Side-chain replacements in a minibinder against an archaeal NifU domain protein

The surface that the binder covers is mostly helical, with a short loop beside it, and mixes aliphatic and aromatic side chains with charged ones. It belongs to a NIF system FeS cluster assembly NifU C-terminal domain-containing protein from a Desulfurococcaceae archaeon, and the sequence shown may be one domain of that protein. All structures and binding changes described here are computed from modelled interfaces, not measured.

Target sequence: MVRKYVLEDIVELYNKLHGVEAQAKILEIKDNGIVFVEFKGSFCHTCGVRDWLEDLAYLAQSRGIQVELVEMIEPRGEERDFKRVGVFKLSGSKNIACGGLSGGENC

Starting binder, a 73-residue minibinder: SSEEERRRLAEEMRRLLAEEVRVERKRHPERSLAHSYYLALRSIVDKLAAEPPSLRKPLKKIMFEILVEILSQ

A model of the two together, with the target as the first chain:
């Protein structure tokens, strides 16, 4: 649905805004609308680490792209100190609440 | 109505923004202007959403709308 270059433009904007505190890179875009994004930076030492990843979803939404952060993956070992992977779902009219795909909505 | 209330809140955030940006620029003069605007708006959201935490999500949406507008100029 959403093309890779559109998401890459959003990630570039994310990186301008977050500077040295967080830098994002798309790892994979799956056919089912799941996107894996790597985030690196000092943000891992802050409270509310998830909020830093959610900022990408808010930025995309401000550009008209429906996307939600559905999972945050913490790597094992030393990488946890500077890296997270966000699992995002691109959605349209078929994004259904808690009875379907696991999501961030409360049910 | 609801759009008018949202517009008023966005204008309040813009009014607070100039001072907050000046503070961030003084604190971290080595950072880019774009990053300074992000930090300033994040601080404003944190303060405004402290009392009703339910405002955090709508305020973050407004925050990124403002940031996109600023960066497109």
């Amino acid at each position: 649905m959403v093309r890779k270059y559109v998401l890459e433009d959003i990630v570039e904007l994310y990186n301008k805004l977050h500077g040295v505190e967080a830098q994002a890179k798309i790892l994979e875009i799956k056919d089912n609308g799941i996107v894996f994004v790597e985030f690196k930076g000092s943000f891992c030492h802050t409270c509310g680490v998830r909020d830093w990843l959610e900022d990408l979803a808010y930025l995309a939404q401000s550009r008209g792209i429906q996307v939600e952060l559905v999972e945050m993956i913490e790597p094992r070992g030393e990488e946890r100190d500077f890296k997270r992977v966000g699992v995002f779902k691109l959605s349209g009219s078929k994004n259904i609440a808690c009875g379907g795909l696991s999501g961030g909505e409360n049910c | 109505s609801s759009e008018e209330e949202r517009r008023r809140l966005a204008e309040e955030m813009r009014r607070l923004l100039a001072e907050e940006v000046r503070v961030e620029r003084k604190r971290h003069p080595e950072r880019s202007l774009a990053h300074s605007y992000y930090l300033a708006l994040r601080s404003i959201v944190d303060k405004l959403a402290a009392e009703p935490p339910s405002l955090r999500k709508p305020l973050k949406k407004i925050m990124f709308e403002i940031l996109v507008e600023i960066l497109s100029q």

On the target, one helical stretch presents L13, K16, L17 and H18 and leads into a loop bearing G19 and E21. Another presents D51, W52, D55, Y58, L59 and R63. The binder meets this surface with its second helix (including A34, H35, Y38 and R42) and its third (including R56, K60, F64 and L71). Each variant is built on and compared with the baseline, the best design so far. Replaced residues are always the binder's.

With R42Y/K60L, predicted affinity falls sharply. In the starting design, R42 lies against target W52, while K60 forms a salt bridge with target D55 and rests on Y58. The variant has no reliable modelled placement. Removing two positive charges near an acidic surface is a plausible cause, but their effects cannot be separated here.

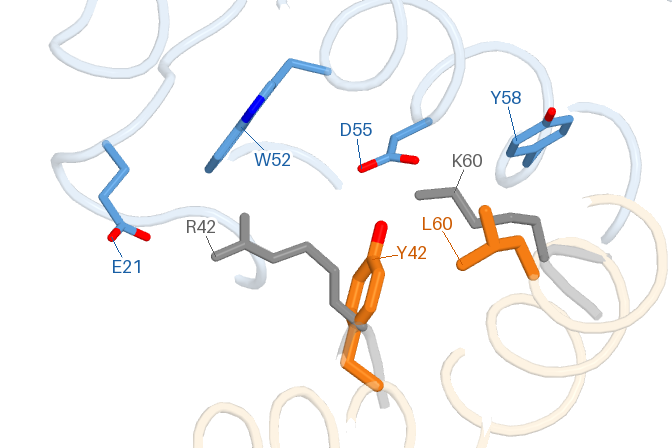
R42Y/K60L with target E21, W52, D55 and Y58; in the close-ups, old side chains are gray, new ones orange and target residues blue. Only one of the repeated predictions is pictured each time, with dashes for its possible hydrogen bonds; some don't hold up in repeat predictions, and the text doesn't count them.

A34L, in the second helix, is predicted to impair binding greatly. Alanine touches target K16, and leucine reaches L17 as well. Binder Y38 gains a hydrogen bond to target H18, but binder H35 loses its packing against H18 and G19, and binder L71 leaves L17. The larger side chain probably crowds a close approach and disturbs its neighbors.

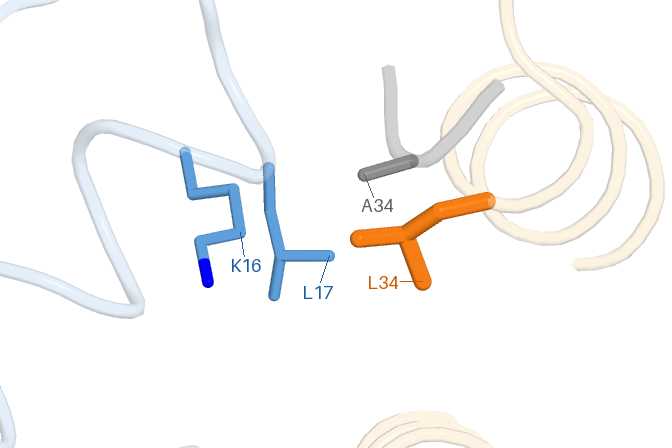
A34L with target K16 and L17.

R56H/F64A, in the third helix, leaves predicted affinity about the same. Histidine only grazes target D51, where arginine made a salt bridge. Alanine keeps the phenylalanine's contacts with target Y58 and L59 but loses L17, H18 and D55. Binder V68 newly touches target S62, and binder E65 makes a backbone hydrogen bond with it, which may offset the losses. The baseline is retained.

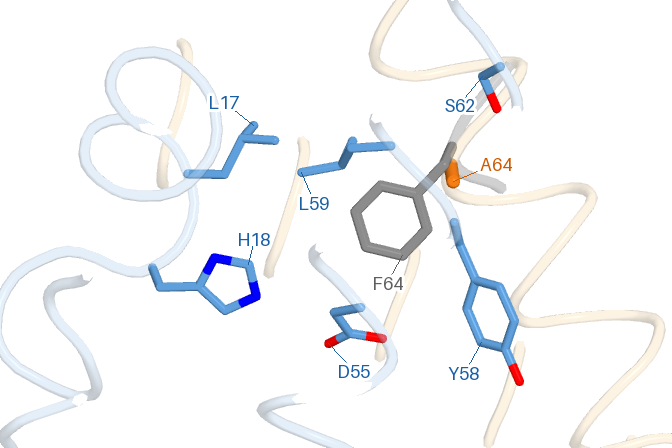
F64A with target L17, H18, D55, Y58, L59 and S62.

F64W/L71I is computed to be unfavorable. Tryptophan covers the same target residues as phenylalanine and adds a hydrogen bond to D55, while isoleucine touches target L13 and L17 just as leucine does. The contacts do not explain the decline.

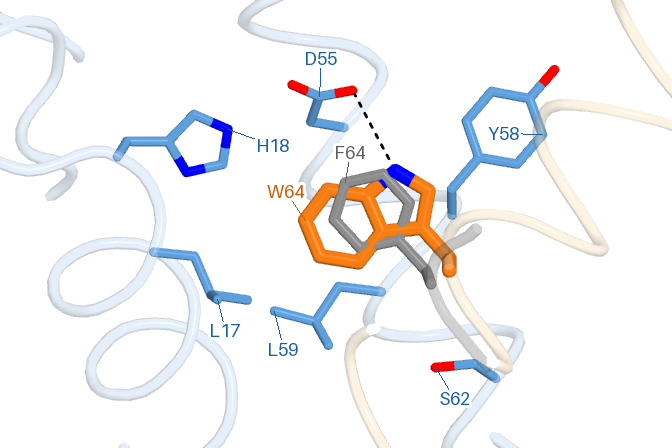
F64W with target L17, H18, D55, Y58, L59 and S62.

S32D makes essentially no difference to predicted binding and is not kept. This loop position is only marginally in touch with target K16 as either serine or aspartate, so the added negative charge apparently finds no useful partner.

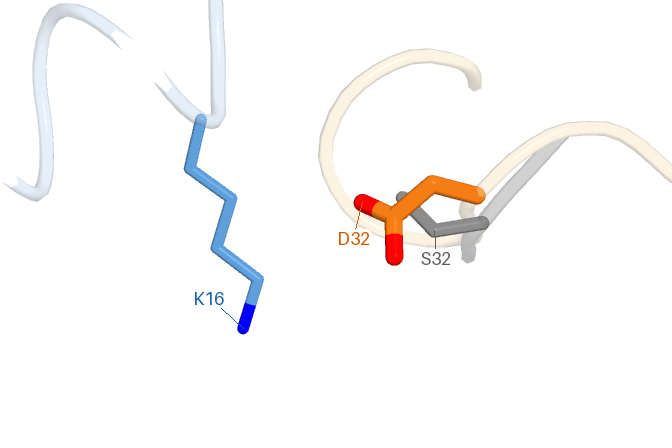
S32D near target K16, with the old binder laid onto the new pose.

For H35Q/Y38T, the model predicts a large loss of affinity. H35 normally fits along target H18, G19 and E21, with hydrogen bonds to E21 and to the backbone of L17 and H18. Y38 covers target L17, H18 and W52. The variant cannot be placed with confidence, which suggests that at least one of these rings is needed to seat the second helix.

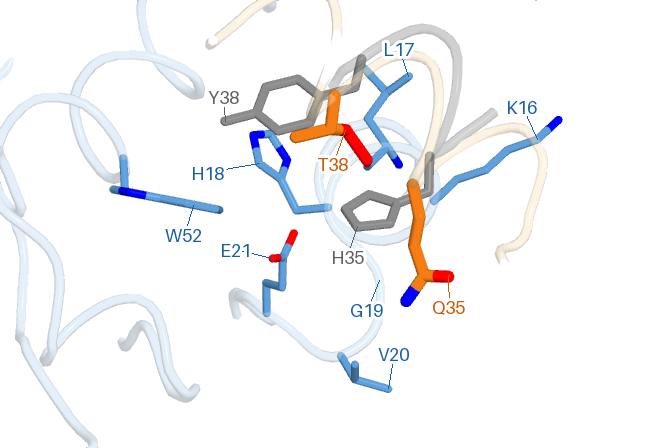
H35Q/Y38T with target K16 through E21 and W52.

Y38F is predicted to improve binding. Phenylalanine lies against the same target L17, H18 and W52 as tyrosine. The baseline's hydroxyl makes no hydrogen bond to the target, so removing it may spare the cost of burying a polar group while preserving the ring. This variant becomes the baseline.

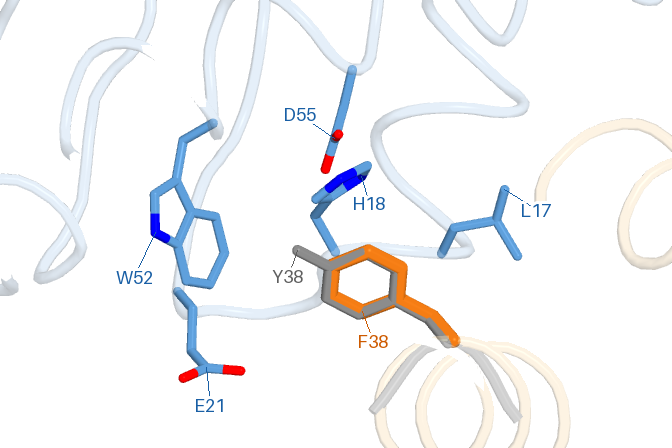
Y38F with target L17, H18, E21, W52 and D55.

When F64A is made alone on this baseline, predicted affinity falls. Alanine again loses target L17, H18 and D55. The contacts of binder E65 and V68 with target S62 reappear, and binder K60 touches D51, but these apparently do not make up for the ring. The earlier neutral result included R56H and had tyrosine at position 38, so either difference could account for the contrast.

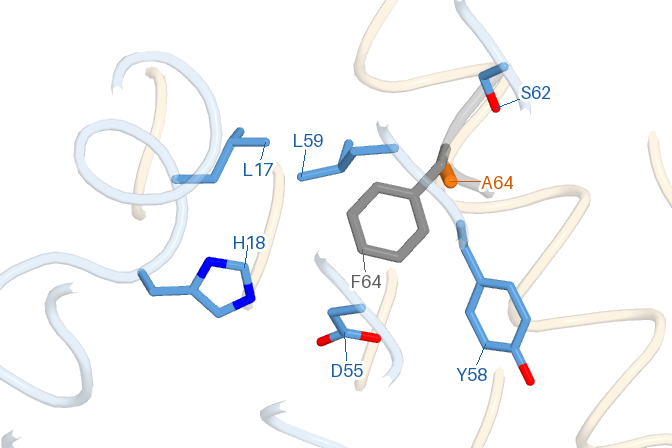
F64A with target L17, H18, D55, Y58, L59 and S62.

Predicted affinity rises with L39R/L71M. L39 hardly reaches target E21, whereas arginine forms a salt bridge with it. At the end of the third helix, methionine keeps target L13 and L17 and extends to K16. Meanwhile, binder H35 loses its hydrogen bond to the L17 backbone, and binder F64 draws away from L17 and H18. Either the charge pair or the longer, flexible side chain could supply the gain, and both are carried into the new baseline.

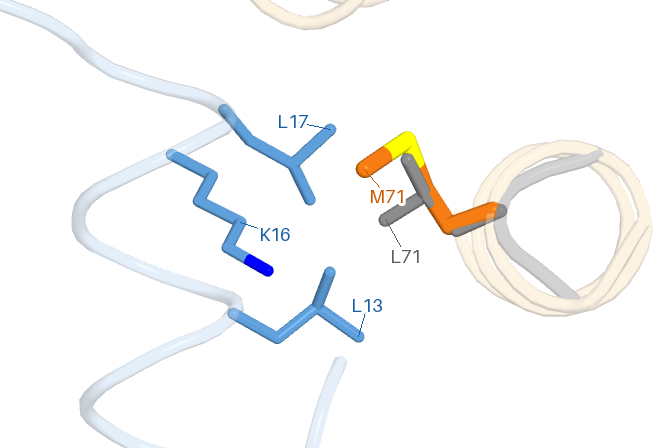
L71M with target L13, K16 and L17.

R42M/K60N is computed to be strongly unfavorable. The neutral replacements take away the arginine beside target W52 and the lysine that pairs with D55, and no dependable pose emerges. As with R42Y/K60L, either loss could be responsible.

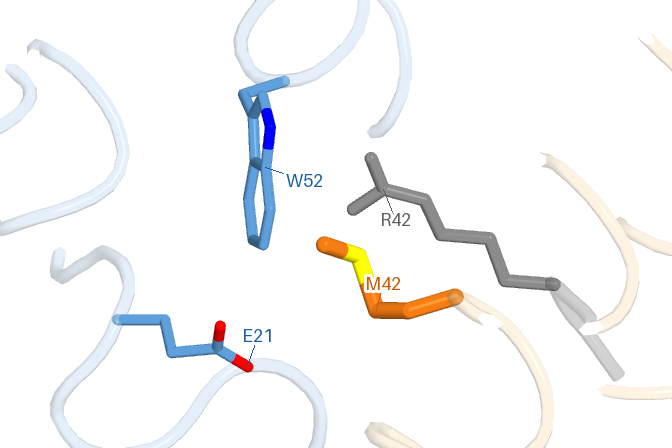
R42M with target E21 and W52, the variant laid onto the earlier design's pose.

K60S alone is predicted to impair binding severely. Serine makes no lasting contact with the target, giving up both the D55 salt bridge and the contact with Y58. Binder R42 leaves target W52 and pairs with D55 instead, without rescuing the design. Lysine probably suits this site because its charged tip meets the carboxylate while its aliphatic stem can lie along the ring.

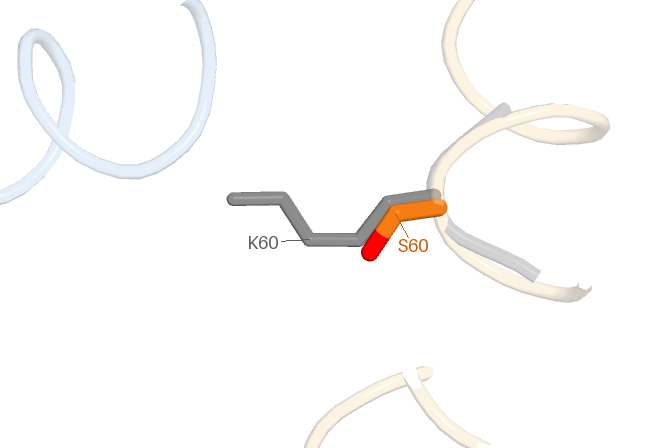
K60S, with the old binder laid onto the new pose and no target residue close enough to be drawn.

With K57W/K60Y, predicted affinity drops steeply. Both baseline lysines rest against target Y58, and the variant's position on the target is uncertain. Aromatic rings might seem suitable neighbors for a tyrosine, but they add bulk and cannot replace the salt bridge to D55.

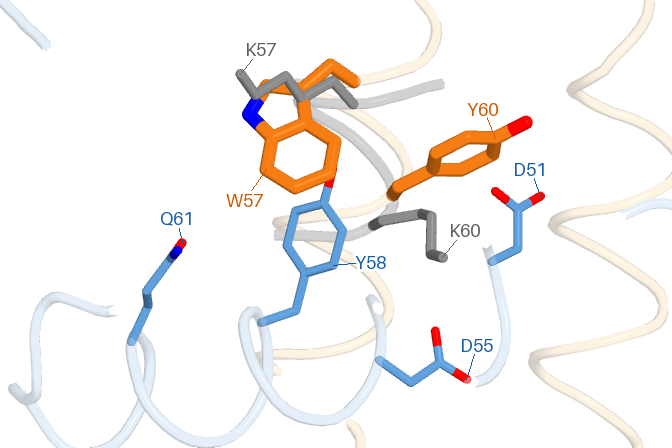
K57W/K60Y with target D51, D55, Y58 and Q61, the variant laid onto the earlier design's pose.

R31M/E65A is predicted to impair binding. R31, in a binder loop, only brushes target E21, and methionine has no persistent contact. Position 65 stays at the fringe of target S62, which binder V68 now touches. These small changes offer no clear explanation, although a weak attraction between R31 and E21 may be lost.

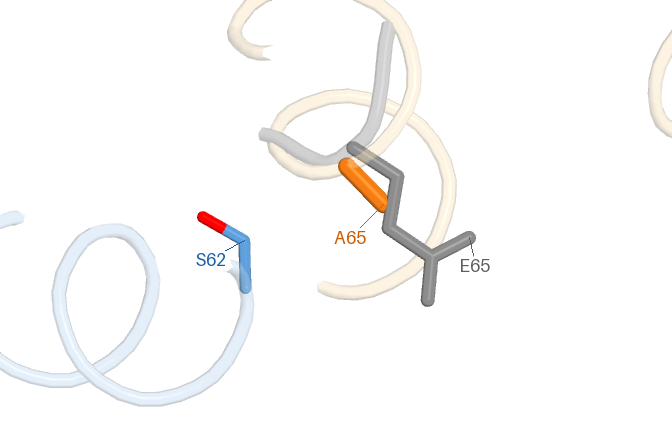
E65A with target S62.

The computed effect of R39L/K60Y is highly unfavorable. The pair removes the salt bridges to target E21 and D55, and the model settles on no trustworthy arrangement. Because losing K60 is damaging by itself, this variant does not reveal how much R39 contributes.

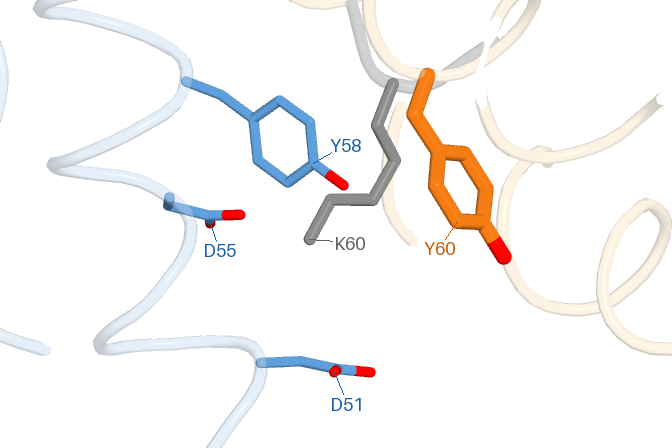
K60Y with target D51, D55 and Y58, the variant laid onto the earlier design's pose.

R31I/H35D brings a large fall in predicted affinity. Isoleucine makes no stable target contact. Aspartate abandons the histidine's hydrogen bonds to target H18 and E21 and forms a salt bridge with K16. The binder shifts: its F38 moves from target L17 and H18 to L13 and K16, its L41 meets L17, and its A34 leaves K16. Repulsion between aspartate and E21 may drive this change, although R31I could also contribute.

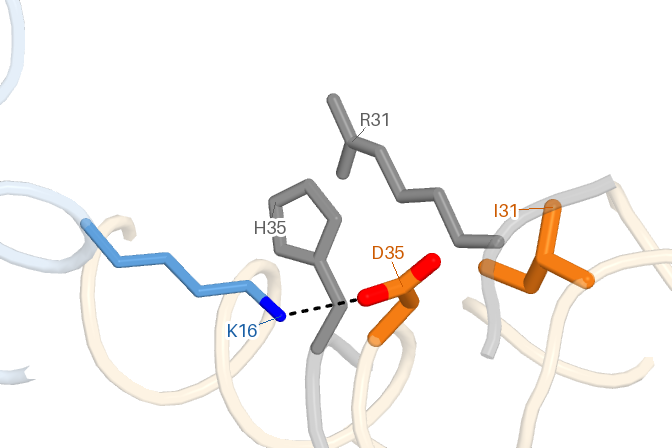
R31I/H35D with target K16, the old binder laid onto the new pose.

R42Y/L67T is predicted to weaken binding greatly, even with K60 in place. The baseline has R42 against target W52 and L67 against target L17, and the variant yields no credible pose. Tyrosine may fit poorly where a flexible cation lay beside the tryptophan, or the shorter, more polar threonine may leave L17 poorly covered.

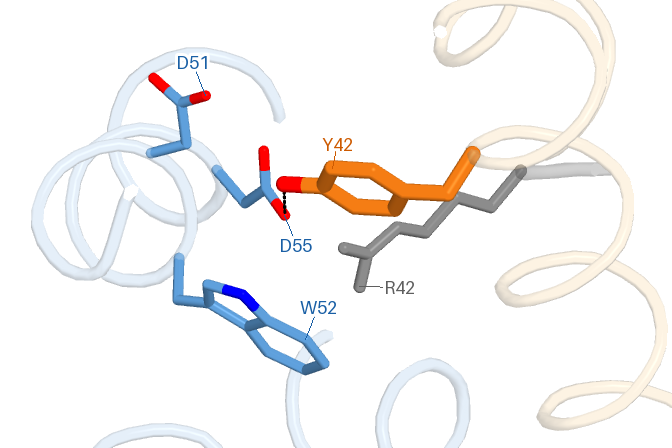
R42Y with target D51, W52 and D55.

Under K57Y/F64R, predicted affinity falls by a wide margin. K57 contacts target Y58 in the baseline, and F64 sits against D55, Y58 and L59. The variant's binding geometry is unresolved. Arginine may be costly to bury beside L59 despite the nearby aspartate, but K57Y is not tested separately.

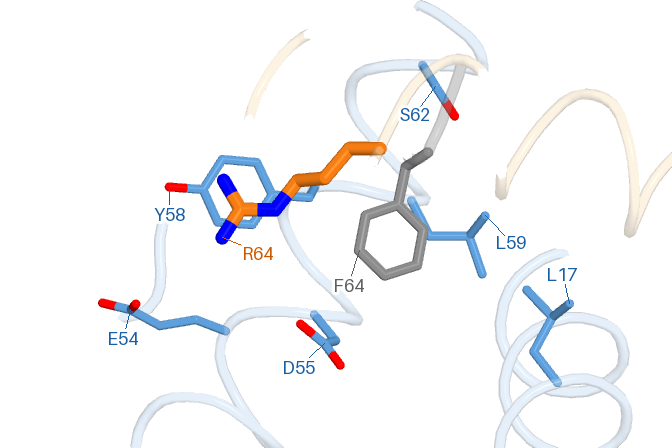
F64R with target L17, E54, D55, Y58, L59 and S62, the variant laid onto the earlier design's pose.

The best design overall is Y38F/L39R/L71M. It has a confidently modelled interface, and its predicted binding is far better than that of the starting design.

Final binder sequence: SSEEERRRLAEEMRRLLAEEVRVERKRHPERSLAHSYFRALRSIVDKLAAEPPSLRKPLKKIMFEILVEIMSQ

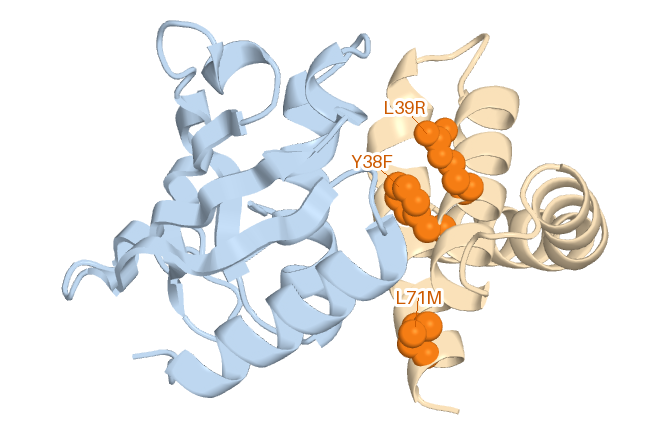
The final complex, with the target pale blue, the binder pale orange and the side chains that differ from the start as orange spheres.

For this target, the predictions favor nonpolar cover of the surface around L17, with positive charges facing the acidic residues. Single replacements give the clearest guidance: lysine at binder position 60 for target D55 and Y58, phenylalanine at 38 for L17, H18 and W52, a small residue at 34 beside K16, and phenylalanine over alanine at 64 for Y58 and L59. Paired replacements support, less directly, histidine at 35 along the target loop, arginine at 39 for E21, arginine at 42 beside W52, leucine at 67 against L17, and methionine at 71 across L13, K16 and L17.

The predictions disfavor removing the lysine at 60, adding bulk at 34 and, with less certainty, placing an acid at 35 or a charge at 64. An extra hydrogen bond or salt bridge is no guarantee of a predicted gain, particularly when the surrounding contacts are displaced.